# Designing a minibinder against an SDR family oxidoreductase

An asparagine ends a run of hydrophobic residues in the first β-strand of the target, a bacterial SDR family oxidoreductase. An 84-residue minibinder was modelled against this strand and the nearby helices. All structures and binding effects described here were predicted by computer, not measured in a laboratory.

Target: MGPISVLINNAGVVLNKNIQQTSLEDFETVLRINTTGPFLGIEAVLPSMLQHRKGSIINISSIAGLVGFTNCIAYVASKYALRGMTKTAALELAKEGIRVNSIHPGVIKTPMIMGNDIADQVDQISAGIPMGRIGEPIEVAQLALYLASDESSYCTGSEFTADGGLTAQ

Starting binder: MTLEFPPIKHKNTLINFGTDADPPPAIATDEDGNPVIATINSKGELEIIDTDEDPEPYVSPDGKHVLEILEDGSARLTIRDKDE

Predicted structure:
């Protein structure tokens, strides 16, 4: 195994509960997975990246790290925190040749979204997206690959949105 | 719950899923972009899970997280509820 030069933090558990329904345990679990997990990933790669003075850390956040949504207070909090960690890590590591950026996906097709009445829900969701469709996992992965490569050499501390225009409105 | 992740063929890459397993599973790629299962321990150290031939699914010590690498290089993460 060669030295790790790219980290992709791809944590994302969502909890659909309003504030009153969200227990302390619910809140802490979401933050532990979506925020603390990526922090541990960063600690895992730093020795190698610092030694080689090269690295790219990509934090998969969400549009929920940029704007609020009802019924997901823990999720929103965790994705905002990840955006904050991205900026601080980028500033501290810039002179070490390590870049740190966040990706903010919108609505992305997943196997779990393929339920029995999925066609109506997808149509409704798609109608609200300027591009008129939900995204594919590969479309987020391609952005992550760009940020992993030297083609993004001047990008650090930045948010990269892939949401079909949803949050530009 | 079961999550699937598309293949990442970029070399020398760590993909961290940030689960609450101890240790949490991850996927690392070698210098050729070939995926292997790994963990990140509580000291922040990367540990590669050695597989003999075709990778067997990784099961966390508490049995609640199962990570497997599929034939196309994608990953499947299964997370079981705590109500068991």
């Amino acid at each position: 195994m060669g030295p790790i030069s790219v980290l992709i933090n791809n944590a994302g558990v969502v909890l659909n509960k309003n504030i009153q329904q969200t227990s302390l345990e619910d809140f802490e679990t979401v933050l532990r997975i979506n925020t603390t997990g990526p922090f541990l990933g960063i600690e895992a790669v730093l020795p190698s990246m610092l030694q080689h003075r090269k690295g790219s850390i990509i934090n998969i956040s969400s549009i929920a790290g940029l704007v609020g949504f009802t019924n997901c207070i823990a999720y929103v909090a965790s994705k905002y925190a990840l955006r904050g960690m991205t900026k601080t890590a980028a500033l501290e590591l810039a002179k070490e040749g390590i870049r740190v950026n966040s990706i903010h996906p919108g609505v992305i097709k997943t196997p779990m979204i393929m339920g029995n009445d999925i066609a109506d829900q997808v149509d409704q969701i798609s109608a609200g997206i300027p591009m008129g469709r939900i995204g594919e996992p590969i479309e987020v992965a391609q952005l992550a690959l760009y940020l992993a490569s030297d083609e993004s050499s001047y990008c650090t501390g930045s948010e990269f949105t892939a949401d079909g225009g949803l949050t530009a409105q | 719950m079961t999550l699937e992740f598309p293949p990442i063929k970029h070399k020398n890459t760590l993909i961290n899923f940030g689960t609450d397993a101890d240790p949490p599973p991850a996927i690392a790629t070698d210098e050729d972009g070939n995926p292997v299962i790994a963990t990140i321990n509580s000291k922040g150290e990367l540990e590669i899970i050695d597989t003999d031939e075709d990778p067997e699914p990784y099961v966390s010590p508490d049995g609640k997280h199962v990570l497997e690498i599929l034939e196309d290089g994608s990953a499947r993460l299964t997370i079981r509820d705590k109500d068991e």

Each design was compared with the parent sequence, the best one found up to that point. Residues belong to the binder unless marked as the target's.

## Design 1

H10A, L14I and N16I were introduced together. His10 had touched target Leu145 and Ala148. Leu14 and Asn16 had paired backbones with the target strand, and Asn16 also hydrogen-bonded to target Asn9 and Gly37.

Predicted binding was reduced, and no reliable pose emerged. Lost packing or lost side-chain hydrogen bonds could have been responsible.

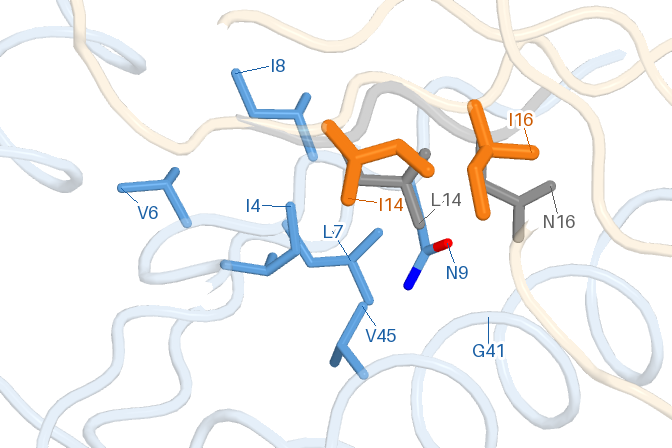
N16I and L14I near target Leu7, Ile8 and Asn9, with old side chains gray, new ones orange and target residues blue. In every panel, a dashed line is a polar contact in that particular model; only those that persist from model to model count as bonds in the text.

## Design 2

This design combined L3I, N16H and I40Y. Leu3 had no steady partner, Asn16 made the bonds just described, and Ile40 rested against target Leu40 and Ala44.

Predicted binding improved, making this the parent sequence. His16 kept the backbone pairing but traded its side-chain bonds for contact with target Leu7. Tyr40 touched target Ala44, and Ile3 grazed target Asn10. Phe5, Pro6 and Ile8 gained hydrophobic contacts, which may explain the benefit, though no single change could be credited.

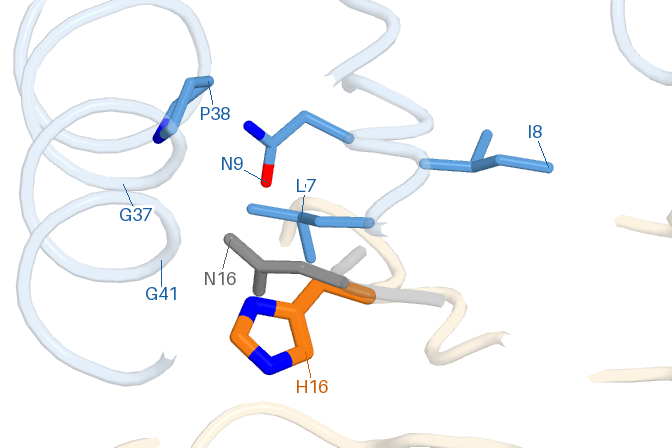
N16H beside target Leu7, Asn9 and Gly37.

## Design 3

T13I replaced a strand threonine lying against target Val6 and Ile8.

The result was a large reduction in predicted binding. Isoleucine kept those partners, but binder Ile8 lost target Ala144, and His10 lost target Ala148 and Ser149. Although suited to hydrophobic neighbors, the larger side chain may have displaced the adjoining loop.

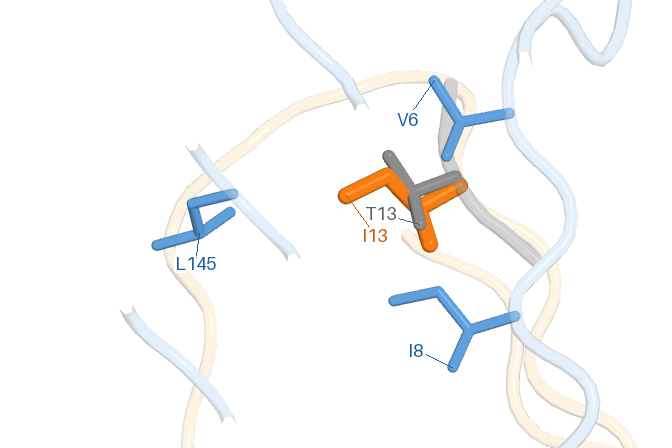
T13I with target Val6, Ile8 and Leu145.

## Design 4

H10V altered the loop histidine that touched target Leu145, Ala148 and Ser149.

Predicted binding was sharply reduced, with no dependable placement of the binder. Valine, like the earlier alanine, probably could not cover the helix end as the longer, flat histidine had.

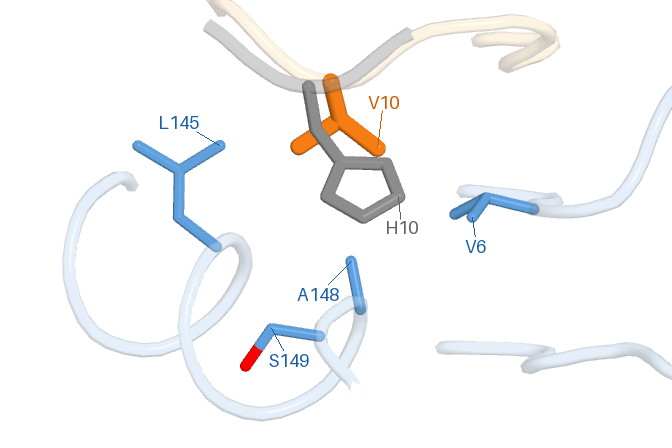
H10V near target Leu145, Ala148 and Ser149.

## Design 5

N12K, T13E and L14I changed consecutive strand positions. Asn12 had hydrogen-bonded to target Gly2 and paired with the target strand. Thr13 touched target Val6 and Ile8, and Leu14 touched target Ile4 and Leu7.

These changes greatly reduced predicted binding and left the pose uncertain. Glutamate among hydrophobic side chains was one plausible cause.

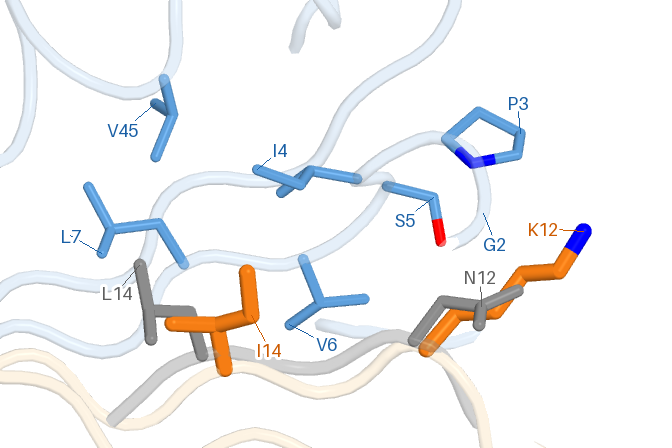
L14I and N12K near target Gly2, Ile4 and Leu7.

## Design 6

F5I exchanged an aromatic ring that spanned target Ile8, Asn10 and Ala141.

A steep reduction in predicted binding followed. Ile5 reached only target Asn10, and binder Ile8 lost its helix contacts. The ring apparently bridged the target's strand and helix across a gap too wide for isoleucine.

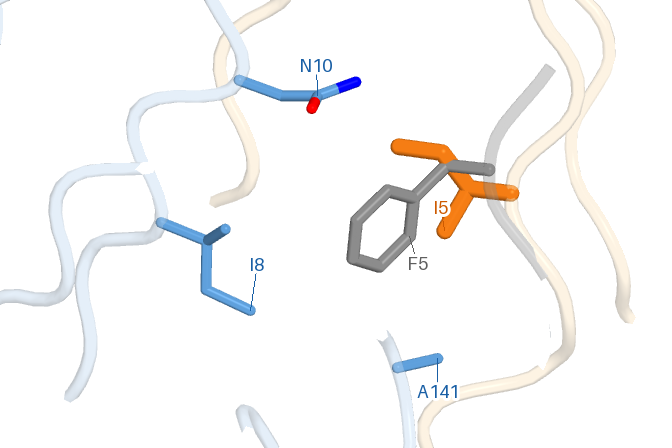
F5I with target Ile8, Asn10 and Ala141.

## Design 7

The changes were E4Y, K11I and L14D. Glu4 had touched target Pro111, Lys11 had brushed target Ser5, and Leu14 lay against target Ile4 and Leu7.

Predicted binding was greatly reduced, and the complex could not be modelled reliably. Aspartate forms strands poorly and is costly to bury, so L14D was a likely contributor.

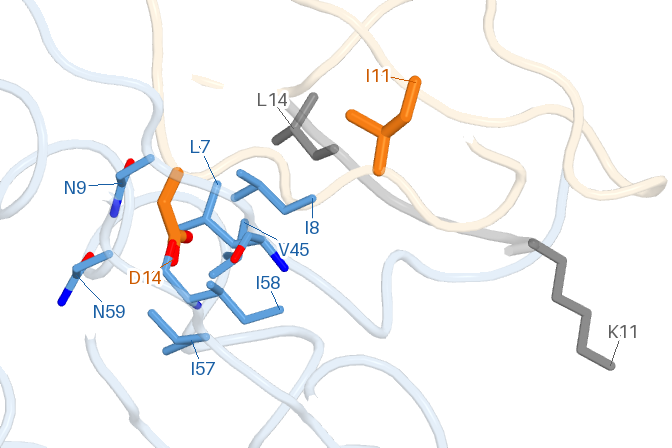
L14D and K11I, overlaid on the parent's pose, near target Leu7, Ile8 and Val45.

## Design 8

P6D was combined with H10V and T13I. Pro6 had nestled against target Pro137, Ile138 and Ala141, while His10 met the other end of that helix and Thr13 met the strand.

Predicted binding was again much reduced, without a trustworthy pose. H10V and T13I had each been unfavorable alone, so the effect of P6D remained unknown.

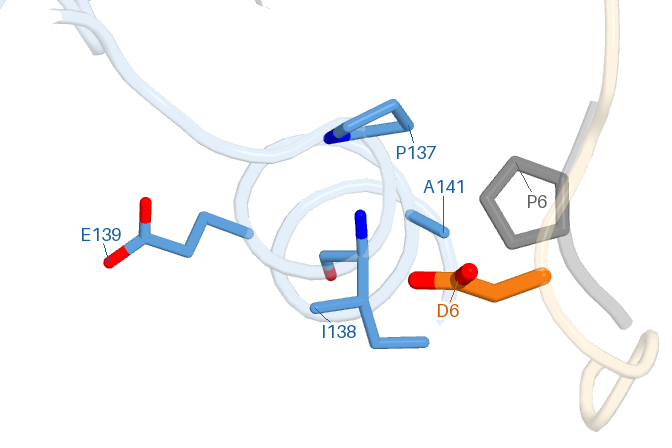
P6D, overlaid on the parent's pose, beside target Pro137, Ile138 and Ala141.

## Design 9

This design carried I8K, I15L and T29F. Ile8 had contacted target Ala144 and Leu145, Ile15 touched target Ile8, and Thr29 grazed target Met1.

The combination reduced predicted binding severely and gave no convincing arrangement. Lysine's charge may have suited the nonpolar helix face poorly, although the other changes could also have mattered.

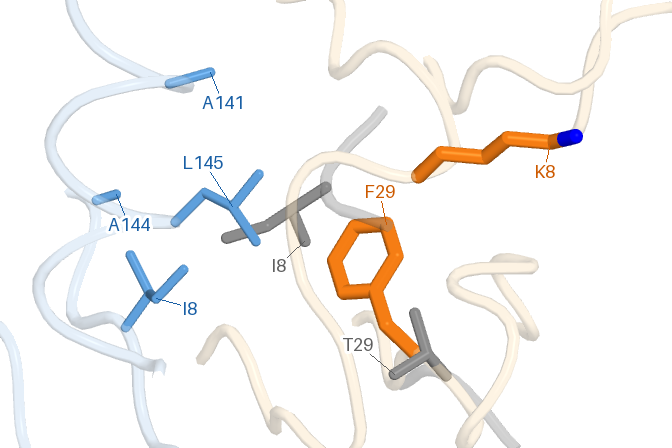
I8K and T29F, overlaid on the parent's pose, with target Ala141, Ala144 and Leu145.

## Design 10

P6L, N12Y and L46Y each enlarged a side chain. Pro6 had touched target Pro137, Ile138 and Ala141, Asn12 had bonded to target Gly2, and Leu46 had touched target Ile4.

Predicted binding was reduced by a wide margin. Leu6 lost target Ile138, Tyr12 kept its backbone pairing but lost the bond to target Gly2, and Tyr46 moved to target Ala44. Binder Ile8 also left the helix, suggesting that the added bulk disturbed the fit.

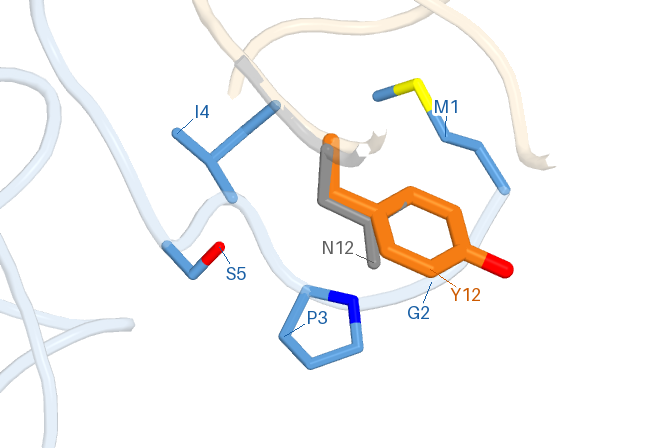
N12Y beside target Met1, Gly2 and Pro3.

## Design 11

E4T, I8L and I48L came next. Glu4 had contacted target Pro111, Ile8 target Ala144 and Leu145, and Ile48 target Met1.

Together they reduced predicted binding. Thr4 only skimmed target Pro111 and Pro137, Leu8 retained just target Leu145, and Leu48 still met target Met1. Thinner packing at positions 4 and 8 was a possible explanation.

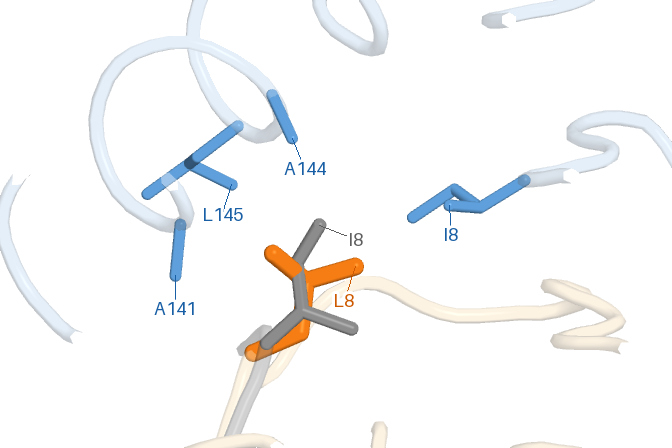
I8L near target Ala141, Ala144 and Leu145.

## Design 12

H16N restored the starting residue. His16 had touched target Leu7 and paired backbones with target Ile8 and Asn10.

Predicted binding improved, and this became the parent sequence. Asn16 kept the pairing and regained hydrogen bonds to target Asn9 and the backbone of target Gly37. Its compact amide evidently suited this polar spot better, so Design 2 had probably gained despite its histidine.

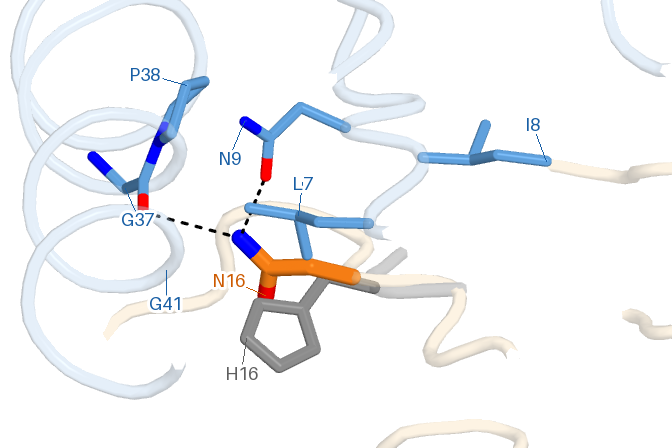
H16N with target Leu7, Asn9 and Gly37.

## Design 13

I8P, F17L and K43R were tested together. Ile8 had rested on target Ala144 and Leu145. Phe17 had lightly touched target Asn10, Ala11 and Ile33, and Lys43 had brushed target Ala44.

Predicted binding was strongly reduced. Pro8 and Arg43 had no steady partners, Leu17 only grazed target Ala11, and Glu4 lost its contacts. Proline's restricted backbone may have reshaped the loop.

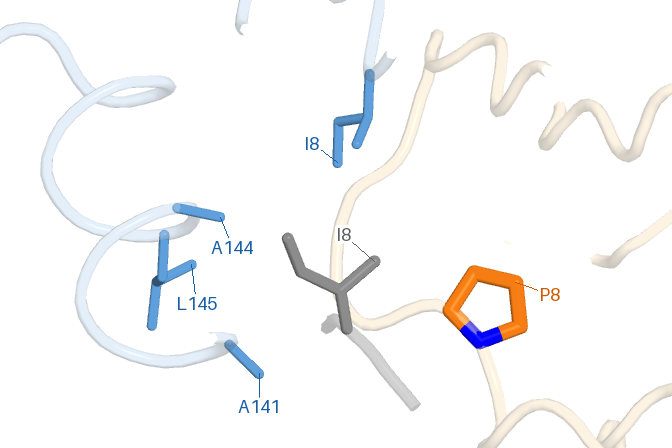
I8P near target Ala144 and Leu145.

## Design 14

L14A was joined by G18S and I79Y. Leu14 had lain against target Ile4 and Leu7, while Gly18 and Ile79 made only slight contacts, including target Ile33.

The design showed reduced predicted binding. Ala14 preserved the backbone pairing but lost target Leu7. Ser18 hydrogen-bonded to the backbone of target Ile33, and Tyr79 leaned against that residue. These gains apparently did not offset the lost packing, which extended to binder Ile8 and His10.

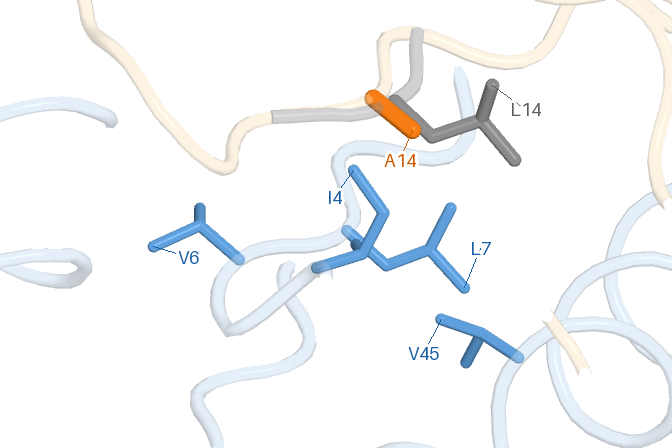
L14A with target Ile4, Leu7 and Val45.

## Design 15

P7K, T29V and D50N affected peripheral positions. Pro7 had grazed target Ile138, Thr29 had grazed target Met1, and Asp50 had no steady partner.

Predicted binding improved, and all three changes were kept. Lys7 and Asn50 made no steady contacts, and Val29 still only brushed target Met1. Elsewhere, Glu31 gained a hydrogen bond to target Gly2 and Ile3 settled against target Asn10, while Ile8 lost target Ala144. The contacts did not clearly explain the gain.

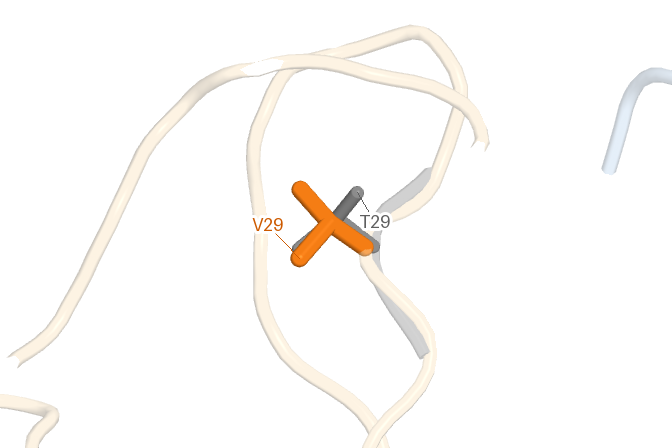
T29V, with no target residue close enough to be drawn.

## The resulting binder

Design 15 was the best overall, with a confidently modelled interface and predicted binding greatly improved over the start. It carried L3I, P7K, T29V, I40Y and D50N.

Final binder: MTIEFPKIKHKNTLINFGTDADPPPAIAVDEDGNPVIATYNSKGELEIINTDEDPEPYVSPDGKHVLEILEDGSARLTIRDKDE

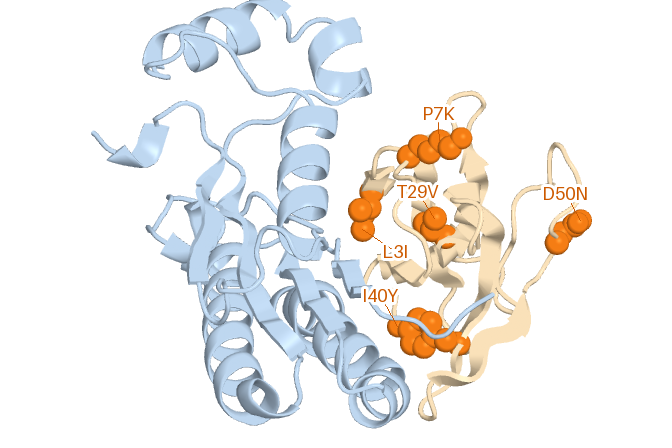
The final complex, with the target pale blue, the binder pale orange and side chains differing from the start as orange spheres.

## What the target wants

The predictions favored a binder strand, positions 12 to 16, paired with the target backbone from Ser5 to Asn10. Single changes supported a small threonine over isoleucine at 13, and a hydrogen-bonding asparagine over histidine at 16. They also supported a large aromatic ring at 5, bridging the target's strand and helix, and histidine over valine at 10, near target Ala148.

Evidence from combined changes was less certain. It favored keeping Pro6 and Ile8 against the target helix, Asn12 bonded to target Gly2, and Leu14 against target Ile4 and Leu7.

The predictions argued against shrinking these anchors, adding bulk along the paired strand, or placing charges against its hydrophobic partners. The retained changes all lay outside this core.